Mutations in a minibinder against guanylate kinase

The target was guanylate kinase from Candidatus Falkowbacteria.

Target sequence: MNRLFVISGPSAVGKNTVIDGVKKMLPVVEETISCTTRAPRSGEVNSVHYYFLTDDAFKDKIAHNEFLETFTVHGMRYGTLKSEVERIQKNNHLPLAVIDVQGALCLKQHYPDTILIFIKPDSWEELERRLRARNTKPEELELRLRNAQNELMQAKFFDYQIINHTGQPAEAITEVSDVIKNTLIIDKK

Starting binder sequence: QRGKPTREEKEAILQAQYQALLAIAVEKLRRGQATSDPEERVRLFEEKERIIAIIDEIFESALQ

All structures were predicted, and each outcome came from comparing modelled interfaces, not from measurement.

In trial 1, A25N in the binder's first helix, with R41Y and E46L in its second, was predicted to impair binding severely. A25 had only grazed target C106, but R41 had rested against target I62 and N65 and hydrogen-bonded to the A63 backbone, and E46 had formed a salt bridge with target R77. The variant could not be placed reliably. Losing those polar links may have contributed, and the starting design remained the baseline.

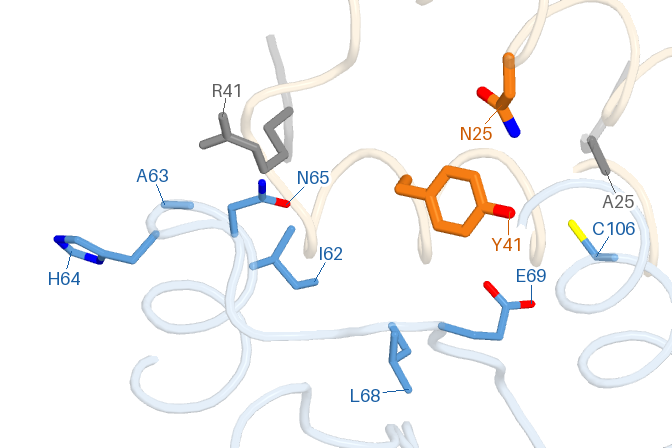
R41Y and A25N overlaid on the earlier pose near target I62, N65 and C106, with old side chains gray, new ones orange and target residues blue. Dashes in these pictures mark polar contacts in a single prediction; only those that persist from model to model count as bonds in the text.

Trial 2 combined L22I and Q33N in the first helix with E49D in the second and ranked far worse, with no dependable pose. L22 had contacted target L105 and C106. Q33 had hydrogen-bonded to target N65, F67, L68 and K82, while E49 had bonded to T70 and T72 and paired with R77. Both polar replacements were one carbon shorter and may have fallen short of these partners.

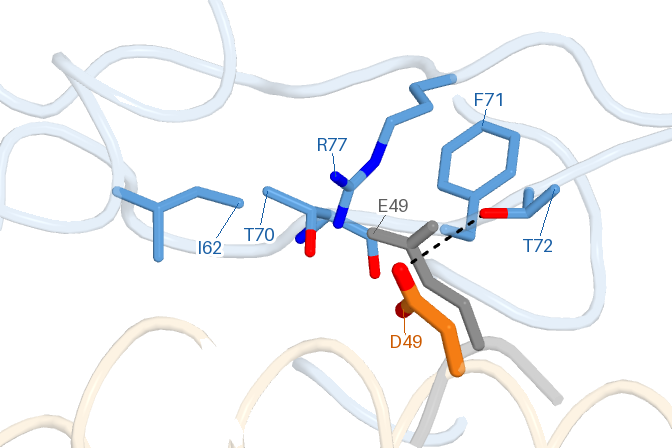
E49D beside target T70, F71, T72 and R77.

F45R and E46N, neighbors in the second helix, were expected to reduce affinity sharply in trial 3, and the binder's placement was uncertain. F45 had lain against target I62 and T70. Arginine put a charge at this largely nonpolar contact just as E46N removed the partner of target R77, plausibly leaving too much positive charge nearby.

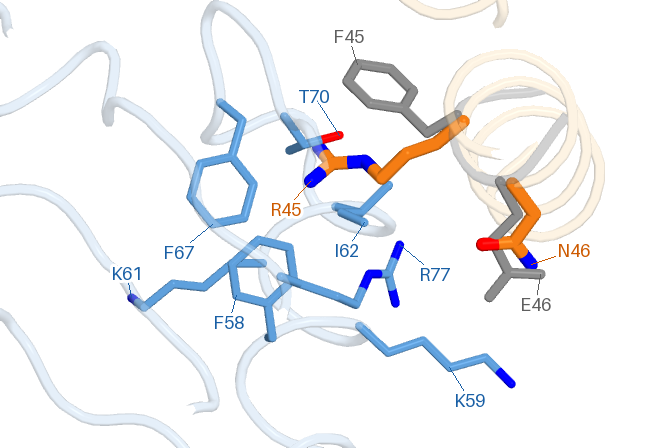
F45R and E46N overlaid on the earlier pose near target I62, T70 and R77.

Trial 4, with V26N, P38A and E46L, ranked worse. In the first helix, N26 gained a hydrogen bond to the target H110 backbone but gave up valine's contact with C106. A38 still touched target A63, whereas L46 could not keep the salt bridge to R77. The new bond apparently did not offset these losses.

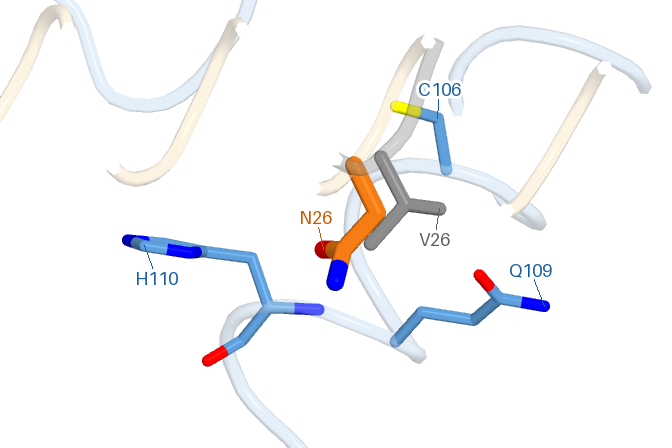
V26N with target C106, Q109 and H110.

In trial 5, the second-helix mutations K48M, I52Q and F59Y were predicted to improve binding. M48 leaned on target T70, without lysine's backbone hydrogen bond there or its salt bridge to E69. Q52 kept the contact with target Q102 and added F71, and Y59 stayed against N150 and M153. Binder Y18, L22 and D56 also gained contacts with target L105, Q109 and Q102, respectively. A closer overall fit may have outweighed the lost charge pair, and all three mutations entered the baseline.

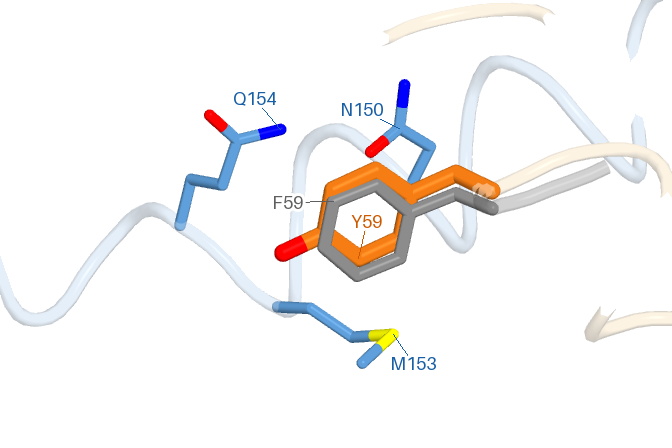
F59Y next to target N150, M153 and Q154.

Trial 6 introduced V42S and M48S into the second helix and ranked far worse, yielding no reliable complex. V42 had sat against target K59, I62 and A63, and M48 against T70. Small, polar serines probably left both patches poorly covered.

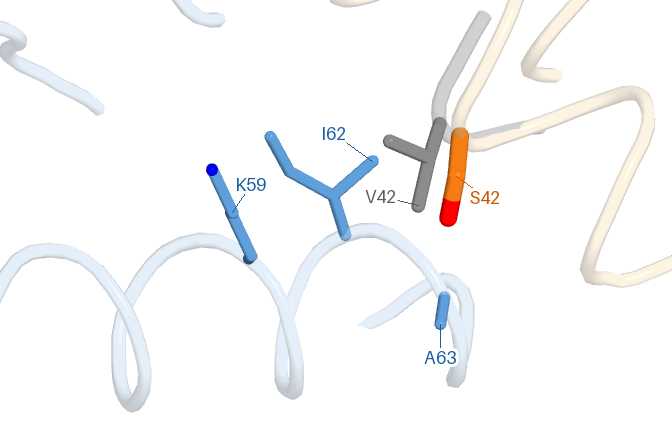
V42S near target K59, I62 and A63.

E11L and Q15I, early in the first helix, were expected to reduce affinity in trial 7. Binder E11 had lacked a stable partner, and leucine only brushed target K156. I15 made marginal contact with target K156 and F157, whereas glutamine had packed against F157. Added hydrophobicity seemed to offer little beside a lysine.

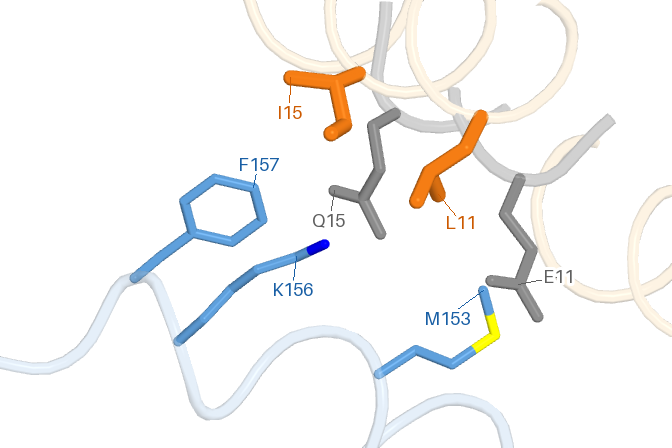
Q15I and E11L alongside target M153, K156 and F157.

In trial 8, R41A with M48I was predicted to impair binding greatly, and no pose was trustworthy. Alanine lacked the reach that had let R41 cover target I62 and N65 and bond to the A63 backbone. Branched isoleucine may also have fitted target T70 less well than flexible methionine.

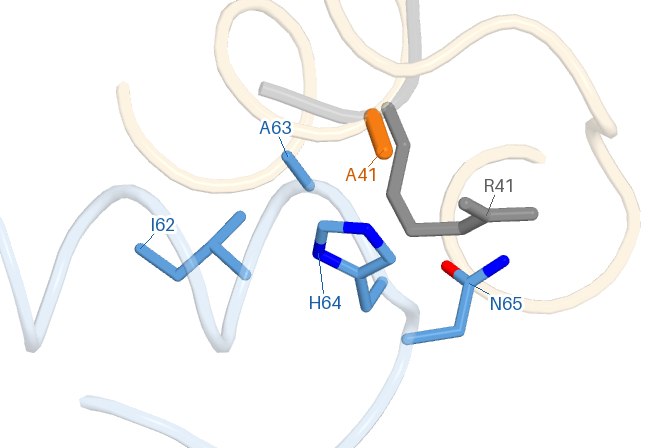
R41A beside target I62, A63, H64 and N65.

Trial 9, comprising R41K, Q52M and E60Y in the second helix, ranked far worse. K41 kept the positive charge but hydrogen-bonded to target N65 instead of the A63 backbone, and binder Q33 lost its backbone bond to N65. M52 added contact with target C106, while Y60 met R146 and bonded to N150 through a backbone group. Disruption around N65 was a possible cause, though the contacts did not readily explain so large a decline.

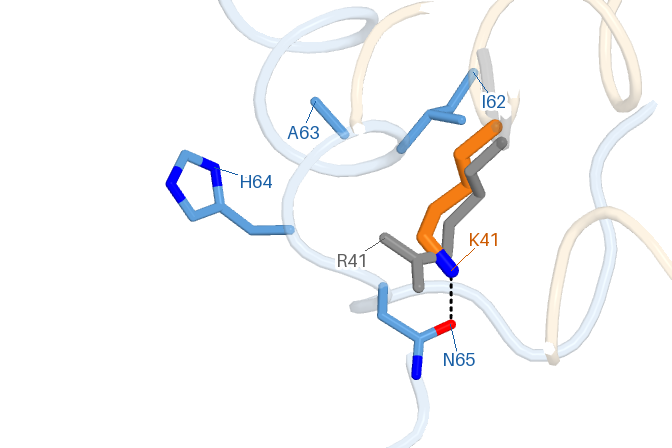
R41K with target I62, A63, H64 and N65.

L22H and M48L ranked worse in trial 10. H22 touched the same target residues as leucine, L105, C106 and Q109, but its polar ring may have suited that partly nonpolar patch less well. L48 only skimmed target T70 and C106, suggesting a looser fit than methionine's.

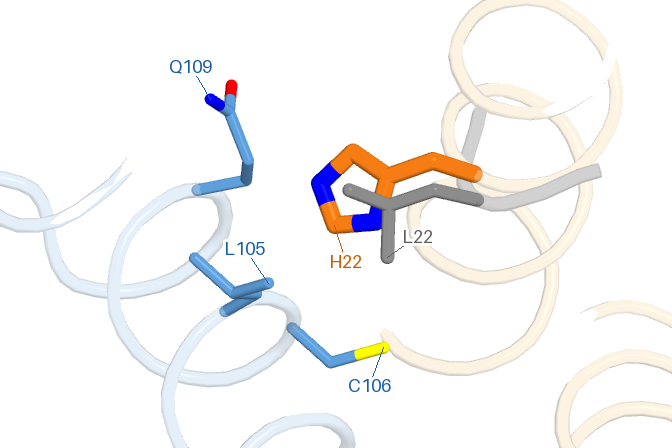
L22H against target L105, C106 and Q109.

For trial 11, P38K, D56T and E60D, at both ends of the second helix, were expected to enhance affinity. K38 retained proline's contact with target A63 and added a hydrogen bond to H64. T56 lost the bond to target Q102 but kept a link to N150 through a backbone group. Whereas E60 had hardly reached the target, D60 lay against R146 and hydrogen-bonded to N150. These new polar contacts may have secured the helix ends, and the three mutations joined the baseline.

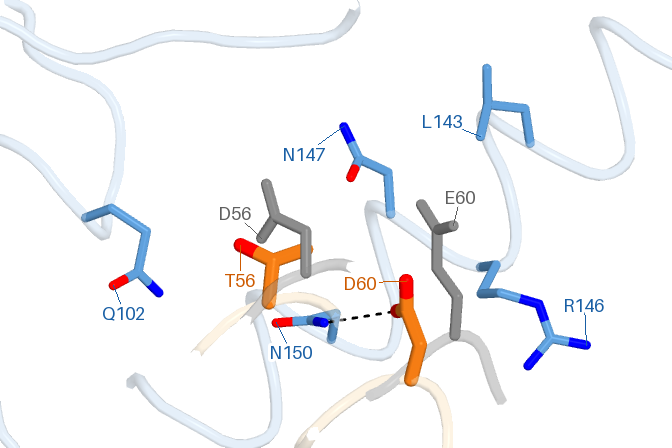
D56T and E60D near target Q102, R146 and N150.

Trial 12 made L14A, L29M and E49Y and was predicted to impair binding. A14 lost a faint contact with target M153, and M29 kept leucine's partners, C106 and H110. Y49 spread onto target I62 and still bonded to T70, but forfeited the T72 hydrogen bond and the R77 salt bridge. Binder Q33 also exchanged its bond to target K82 for one to H110. Broader packing appeared to be a poor substitute for glutamate's polar network.

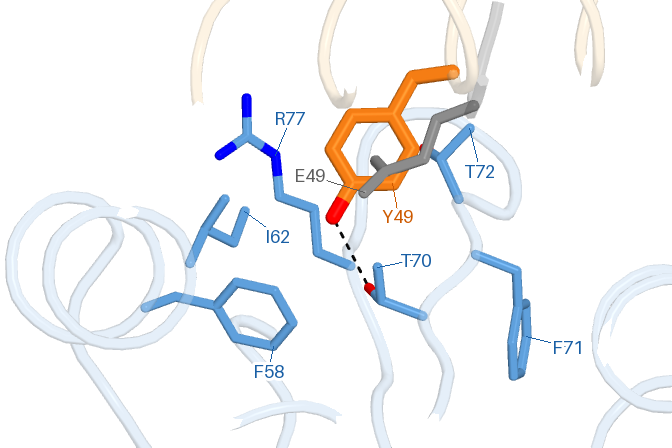
E49Y among target I62, T70, F71, T72 and R77.

Y18H, E49K and I55K ranked far worse in trial 13, with no credible pose. Y18 had contacted target L105 and F157, and I55 had contacted Q102, and both were replaced by more polar residues. E49K reversed the charge facing target R77, probably turning attraction into repulsion.

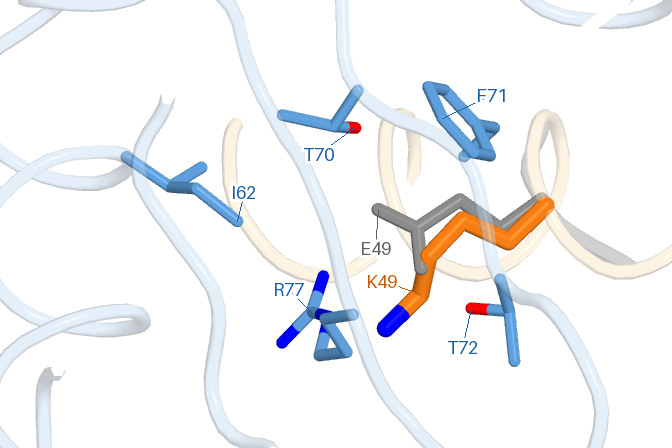
E49K overlaid on the earlier pose near target T70, T72 and R77.

In trial 14, L29F, K38N and R41W were expected to reduce affinity substantially, and the binder's position was unresolved. The larger rings may have crowded target C106 and H110, where L29 had sat, and I62, A63 and N65, where R41 had sat. N38 also removed the lysine that had bonded to target H64.

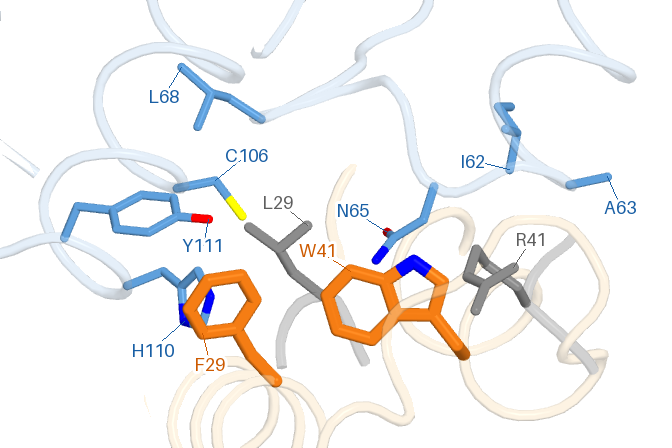
R41W and L29F overlaid on the earlier pose near target I62, N65, C106 and H110.

Trial 15 placed Q15D and Y18M in the first helix and ranked better. D15 kept the contact with target F157 and added a salt bridge to K156, while M18 stayed on F157 but no longer reached L105. The charge pair was a plausible source of the gain, although neither mutation was tested alone. Both were carried into the baseline.

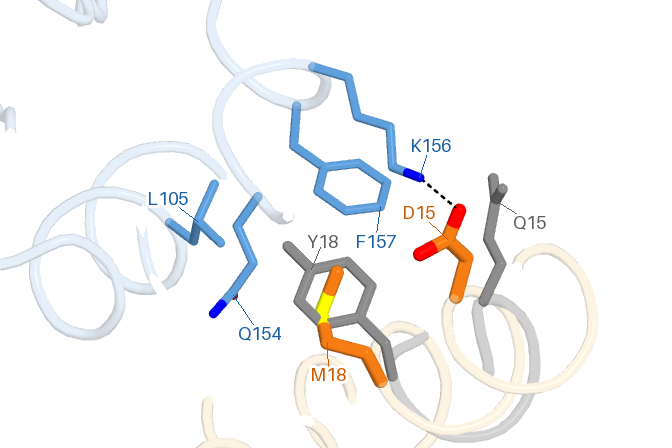
Y18M and Q15D with target L105, K156 and F157.

R41L and D60W were predicted to impair binding in trial 16. L41 still covered target I62, A63 and N65 but could not hydrogen-bond to the A63 backbone. W60 remained against target R146 without bonding to N150, and binder T56 lost its link to N150 too. Packing alone seemed insufficient at these sites.

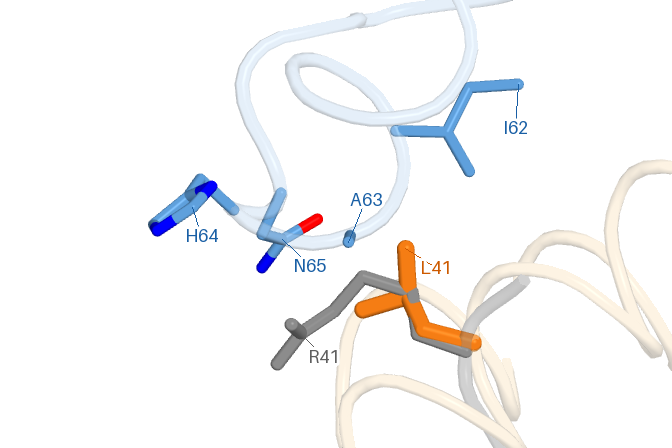
R41L next to target I62, A63, H64 and N65.

In trial 17, A23N, V26H and R41Y ranked far worse. N23, H26 and Y41 formed new hydrogen bonds to target Q109, H110 and N65, respectively. However, H26 left target C106, and Y41 lost both I62 and the A63 backbone bond. Binder Q33 shifted to other bonds with target N65 and H110, abandoning the F67 and L68 backbone. The original arrangement was probably worth more than the bonds that replaced it.

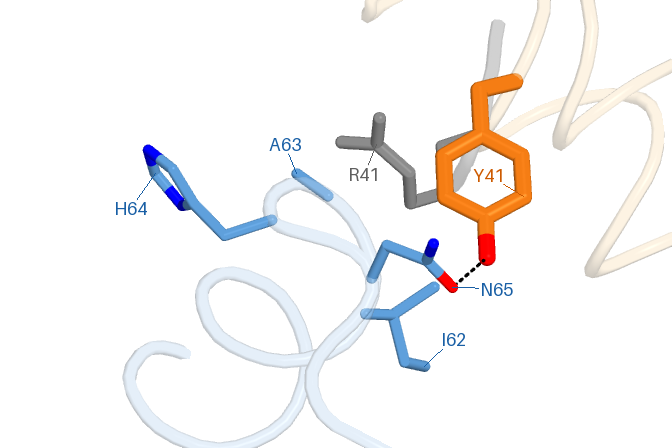
R41Y near target I62, A63, H64 and N65.

Trial 18 paired L29E with Q52V and was expected to reduce affinity markedly. E29 hydrogen-bonded to target H110 but lost C106. In the baseline, Q52 had bonded to the target T70 backbone and touched F71 and Q102, whereas the shorter valine reached only Q102. Binder M48 also came away from T70, suggesting a loosened center that a regained salt bridge from binder E46 to R77 did not offset.

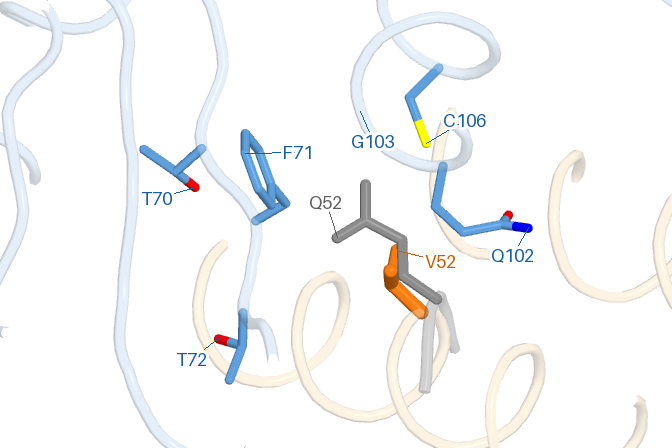
Q52V beside target T70, F71 and Q102.

The best design was the baseline from trial 15, carrying Q15D, Y18M, P38K, K48M, I52Q, D56T, F59Y and E60D. It ranked far better than the starting design, and its interface was predicted with confidence.

Final binder sequence: QRGKPTREEKEAILDAQMQALLAIAVEKLRRGQATSDKEERVRLFEEMERIQAIITEIYDSALQ

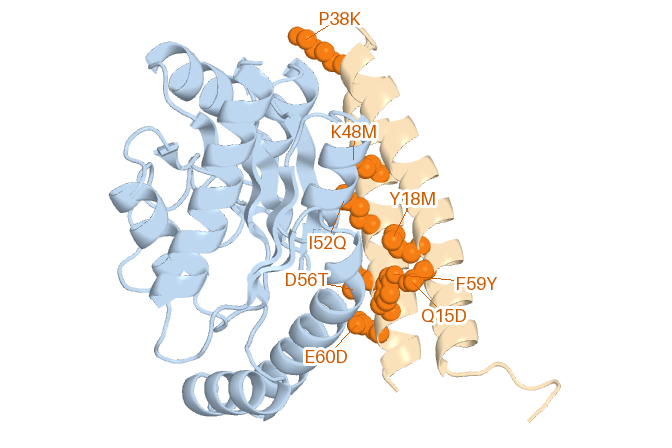
The final complex, with the target pale blue, the binder pale orange and side chains that differ from the start as orange spheres.

Because mutations were always made in groups, preferences at single positions remained inferences. The predictions favored a polar core on the binder, with Q33 reaching target N65, F67, L68 and K82, R41 bonding to the A63 backbone, E49 engaging T70, T72 and R77, and Q52 reaching the T70 backbone. Around it, they favored aliphatic L22, V26 and L29 along the target stretch from L105 to H110, V42 and F45 against I62, and an unbranched methionine at 48 against T70. At the edges, the best design set D15 against target K156, M18 against F157, K38 against H64, and T56, Y59 and D60 around N150.

The predictions disfavored every variant that replaced binder R41 or E49, even with a residue of the same charge, as well as those that put polar residues at 22, 26, 29, 42 or 45. New hydrogen bonds generally did not compensate for giving up packing on target C106 or established bonds to the target backbone.